A glutamine, set between acidic residues on a helix of the endoribonuclease HigB from Proteus vulgaris, marks the middle of the target site for this 72-residue minibinder. All structures and binding effects described here are model predictions, and none is an experimental finding.

Target sequence: MIKSFKHKGLKLLFEKGVTSGVPAQDVDRINDRLQAIDTATEIGELNRQIYKLHPLKGDREGYWSITVRANWRITFQFINGDAYILNYEDYH

Starting binder: QEEPPPTEAQKAELLKAIDALVKGLKADPDSPETAAGFLEFFAKLYKSAAMFAFFRRQPDGKRLYRAFQKAQ

That glutamine, target Gln35, meets Phe52 and Arg56 from binder helix 3 and Tyr65 from binder helix 4. Helix 3 also lies against the target stretch from Phe14 to Gly17, while helix 4 reaches target Asp38, Thr39 and Glu45. From helix 2, binder Tyr46 hydrogen-bonds to target Asp32. Each round mutates the current lead, initially the starting binder, and is judged against it.

Round 1. With Lys62Arg, the predicted affinity of the binder for the target falls sharply. The helix 4 lysine rests against target Asp38, whereas the arginine variant cannot be placed reliably. Since the charge is preserved, the broader guanidinium group may be a poor fit here. Lys62 stays.

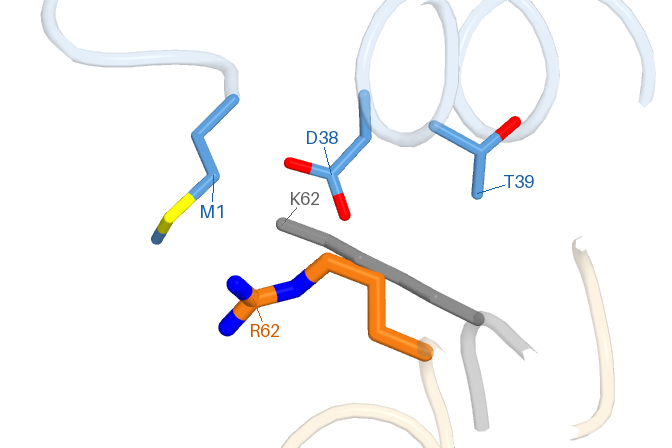
Lys62Arg near target Met1, Asp38 and Thr39, with the old side chain gray, the new one orange and target residues blue. Here and below, any dashes link polar atoms that lie close in one sampled model; the discussion ignores those that don't recur across predictions.

Round 2. The Tyr65Thr change seems to hurt predicted binding badly. The tyrosine lies across target Gln35, Ala36 and Thr39, and with threonine the docking becomes uncertain. A short, branched side chain probably cannot cover the helical surface that the ring spans.

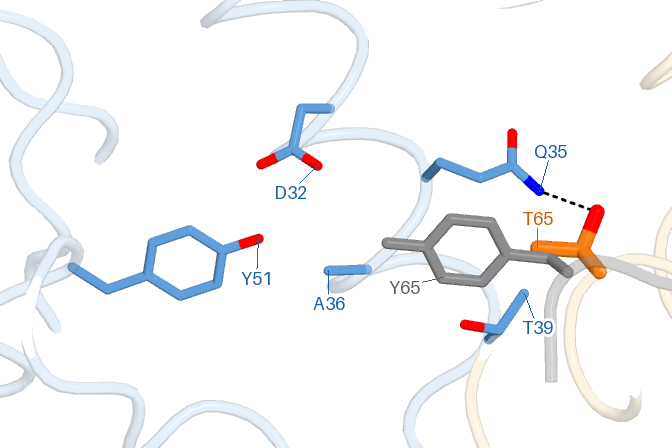
Tyr65Thr beside target Asp32, Gln35, Ala36, Thr39 and Tyr51.

Round 3. For the Phe52Arg+Arg56Tyr+Lys62Arg variant, modelled binding deteriorates severely. In the current lead, Phe52 leans on target Asn31 and Gln35, Arg56 hydrogen-bonds to both, and Lys62 meets target Asp38. The variant has no dependable bound arrangement. Lys62Arg is already very damaging alone, so the effects of the other mutations cannot be read from this result.

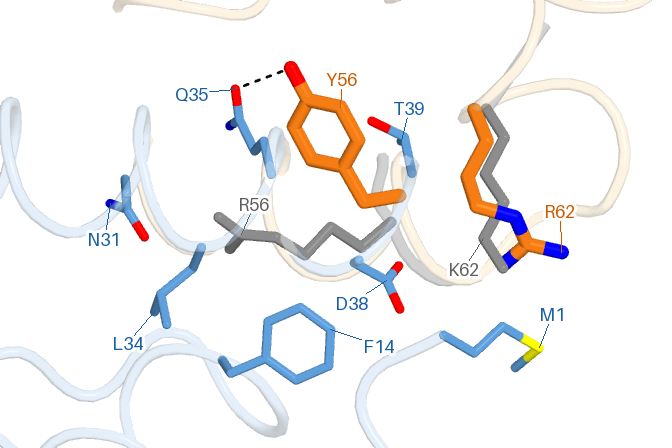
Arg56Tyr+Lys62Arg among target Met1, Phe14, Asn31, Leu34, Gln35, Asp38 and Thr39.

Round 4. The Tyr65Gln mutation greatly compromises predicted affinity. The ring's contact with target Gln35, Ala36 and Thr39 again gives way to an ill-defined complex. Glutamine reaches farther than threonine but is flexible and polar, which suggests that length cannot substitute for a flat, nonpolar face.

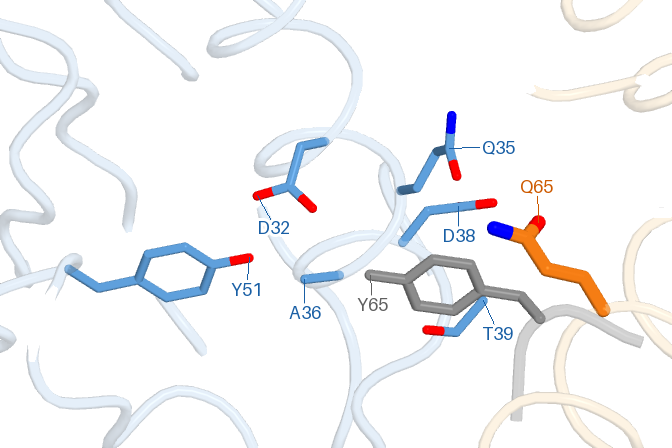
Tyr65Gln with target Asp32, Gln35, Ala36, Asp38, Thr39 and Tyr51.

Round 5. Bottom line on Arg57Ala: poorer predicted binding. The helix 3 arginine donates a hydrogen bond to the backbone of target Glu15, while alanine makes no lasting contact. Binder Gln1, Glu2 and Lys62 pick up contacts with target Ser20, Thr19 and Thr39, respectively, but these apparently do not make up for removing a long, positive side chain beside a glutamate.

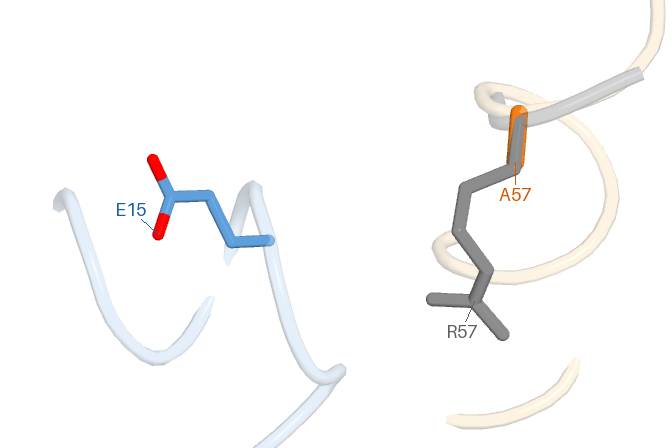
Arg57Ala next to target Glu15.

Round 6. Carrying Lys62Ser, the binder forms a modelled interaction far weaker than that of the current lead. Lysine reaches target Asp38, but the serine variant finds no convincing position on the target. Serine gives up both reach and charge, and either loss could matter.

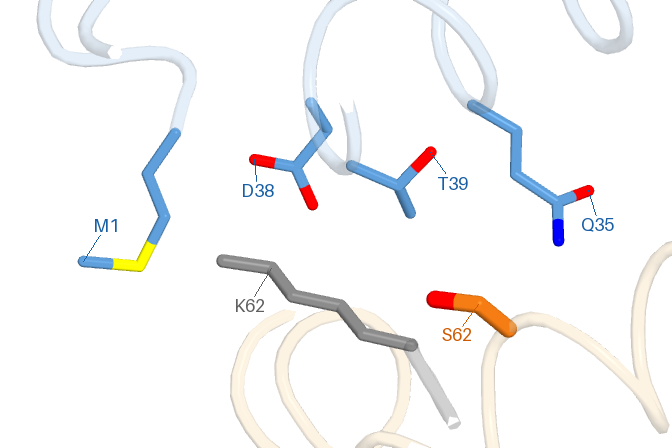
Lys62Ser near target Met1, Gln35, Asp38 and Thr39.

Round 7. With Arg56Gln, computed affinity drops steeply. The arginine sits against target Phe14 and hydrogen-bonds to target Gln35 and to both the backbone and side chain of target Asn31. With glutamine, the binder's placement is unreliable, plausibly because a shorter, neutral amide cannot span that network. The starting binder remains the current lead.

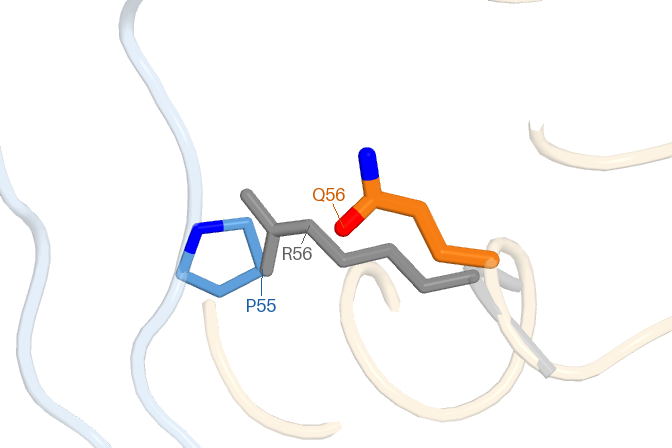
Arg56Gln near target Pro55, with the old binder laid onto the new pose.

Round 8. The Tyr65Phe change seems to help predicted binding greatly. Phenylalanine covers target Gln35, Ala36 and Thr39 just as tyrosine does, and binder Lys62 now also meets target Thr39. So small a change in contacts does not explain the size of the gain. One possibility is that the tyrosine hydroxyl, which has no hydrogen bond to the target, is costly to pull out of water. Tyr65Phe is carried forward.

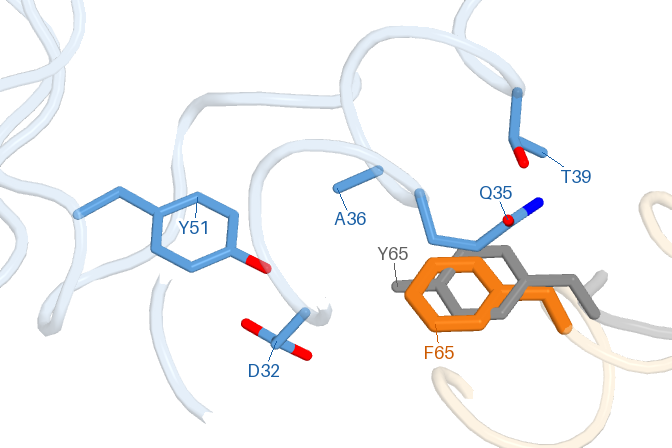
Tyr65Phe beside target Asp32, Gln35, Ala36, Thr39 and Tyr51.

Round 9. For the Arg57Lys variant, binding is predicted to persist essentially unchanged. Lysine loses the backbone hydrogen bond and only grazes target Glu15, while binder Glu2 settles against target Val18. Read alongside the alanine result, this suggests that length or positive charge matters more here than the hydrogen bond itself. The current lead keeps its arginine.

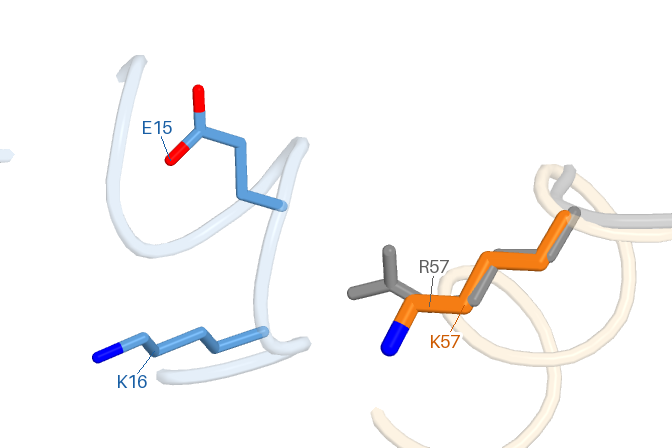
Arg57Lys next to target Glu15 and Lys16.

Round 10. The Ala50Lys+Arg57Lys+Phe68Tyr combination slightly boosts predicted affinity. On helix 3, Ala50 hardly reaches target Gly17, whereas Lys50 lies against it and hydrogen-bonds to the backbone of target Lys16. Lys57 again trades the hydrogen bond to target Glu15 for a glancing contact. On helix 4, Phe68 has no regular target partner, and Tyr68 just brushes target Asp32. Binder Gln72 also gains a hydrogen bond to target Arg48.

Lysine's reach suits an exposed backbone carbonyl, making Lys50 a plausible contributor, but no variant isolates it. All three mutations enter the current lead.

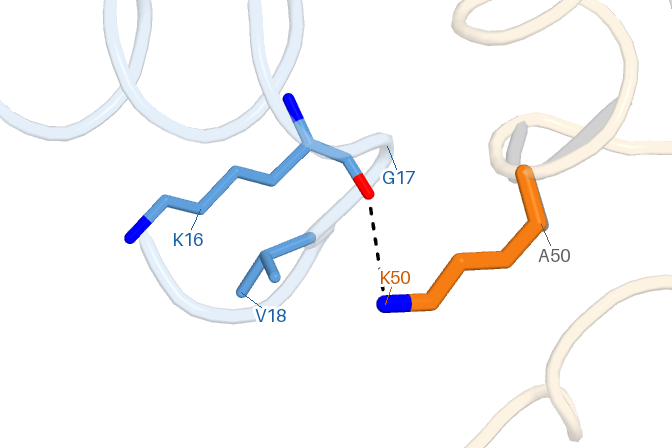
Ala50Lys with target Lys16, Gly17 and Val18.

Round 11. Bottom line on Phe65Ser: much poorer predicted binding. Serine touches and hydrogen-bonds to target Gln35 but gives up the ring's contact with target Ala36 and Thr39. Elsewhere, binder Tyr46 loses its hydrogen bond to target Asp32, and binder Lys50 and Arg56 lose theirs to the backbones of target Lys16 and Asn31.

In exchange, binder Arg56 bonds to the backbone of target Phe14, and binder Lys62 gains contact with target Met1 and a salt bridge to target Asp38. The ring seems to hold the wider interface in register, a job these new contacts cannot take over. Phe65 stays.

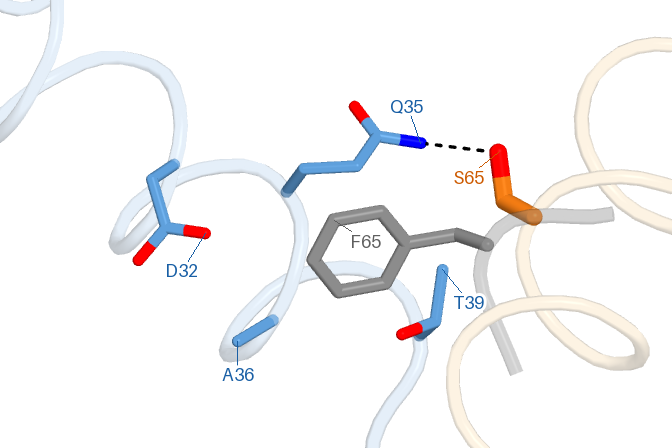
Phe65Ser beside target Asp32, Gln35, Ala36 and Thr39.

Round 12. Carrying Lys16Ala, the binder forms a computed interaction that roughly matches that of the current lead. This is the binder's own Lys16, on helix 1, where neither side chain keeps contact with the target. A hydrogen bond appears between binder Glu2 and target Thr19 without evident benefit, and the mutation is not retained.

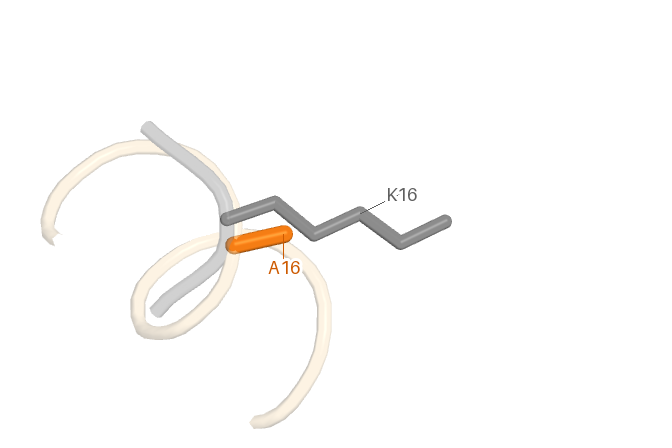
Binder Lys16Ala, with no target residue close enough to be drawn.

Round 13. With Lys62His, predicted affinity stays about where it was. Histidine preserves lysine's contact with target Asp38 and Thr39 and adds hydrogen bonds to that aspartate's backbone and side chain. A polar group that fits this spot can apparently stand in for lysine. Arginine and serine, however, are known only on the starting binder, so the different background may contribute to the contrast. The current lead keeps Lys62.

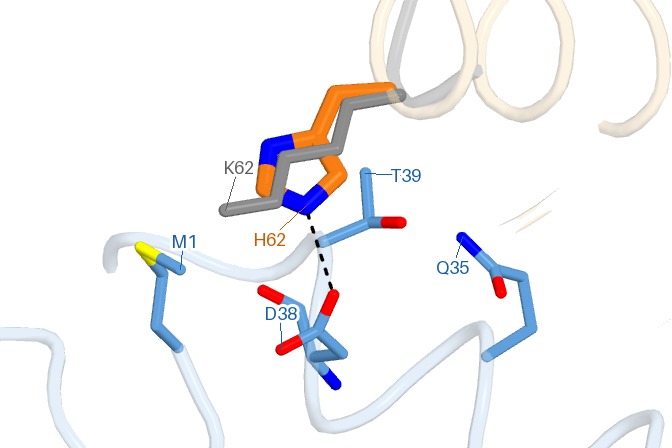
Lys62His near target Met1, Gln35, Asp38 and Thr39.

Round 14. The Gly61Asp change seems to help modelled binding a little. The helix 4 glycine has no stable target contact, while aspartate accepts a hydrogen bond from target Gln35. It also brings a negative charge close to target Asp38, which now forms a salt bridge with binder Lys62. The new pairings may narrowly outweigh that repulsion. Gly61Asp is carried forward.

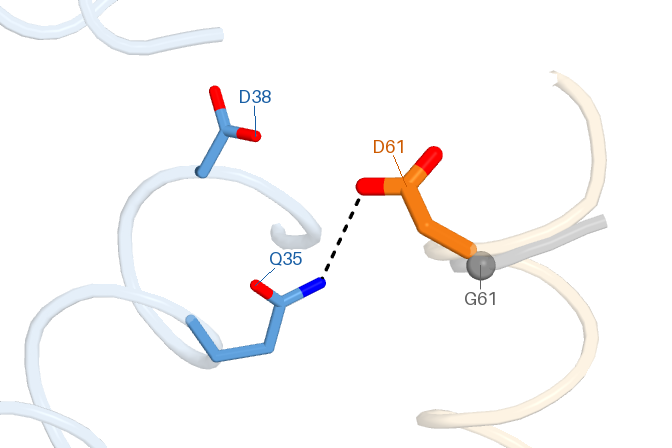
Gly61Asp with target Gln35 and Asp38.

Round 15. The Arg56Trp mutation severely compromises predicted affinity. Arginine's contacts with target Phe14, Asn31 and Gln35 give way to a complex with no trustworthy geometry. Tryptophan offers ample surface, but its rigid ring probably cannot reproduce arginine's reach and spread of hydrogen-bond donors. Arg56 stays.

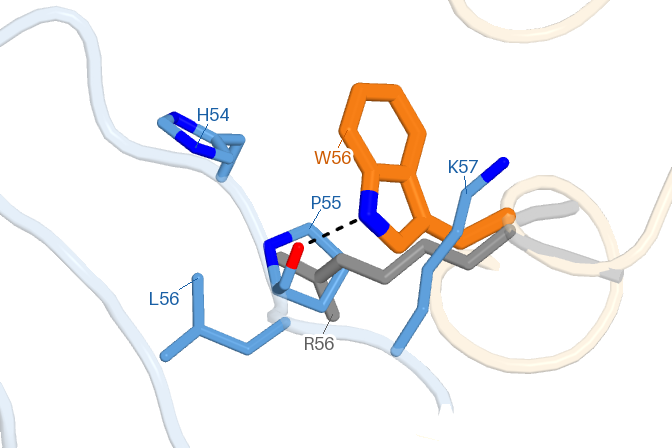
Arg56Trp near target His54, Pro55, Leu56 and Lys57, with the old binder laid onto the new pose.

The best design of the series is the round 14 lead, Ala50Lys+Arg57Lys+Gly61Asp+Tyr65Phe+Phe68Tyr. Its predicted binding is far better than that of the starting binder, and its interface is modelled with confidence.

Final binder: QEEPPPTEAQKAELLKAIDALVKGLKADPDSPETAAGFLEFFAKLYKSAKMFAFFRKQPDDKRLFRAYQKAQ

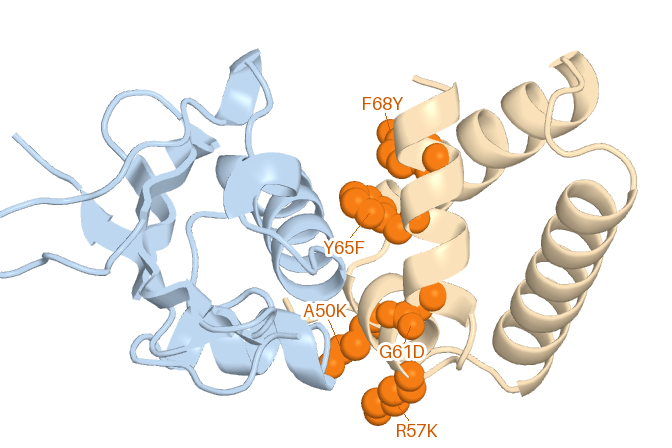
The whole final complex, with the target pale blue, the binder pale orange and the side chains that differ from the start as orange spheres.

Against this target, the predictions favor an interface built around binder positions 56 and 65. Position 65 does best with an aromatic ring across target Gln35, Ala36 and Thr39, with phenylalanine well ahead of tyrosine. Position 56 favors arginine, which rests on target Phe14 while hydrogen-bonding to target Asn31 and Gln35. Binder position 62 accepts lysine or histidine beside target Asp38, and position 57 accepts arginine or lysine near target Glu15.

Smaller predicted gains come with binder Asp61 and with the combination containing Lys50. Binder Tyr46, Ala49, Phe52 and Arg66 make the same contacts in the starting and final designs, including a salt bridge from Arg66 to target Glu45, but none is tested alone. The predictions argue against threonine, glutamine or serine at binder position 65, glutamine or tryptophan at 56, alanine at 57, and serine or arginine at 62, where keeping the charge is not enough.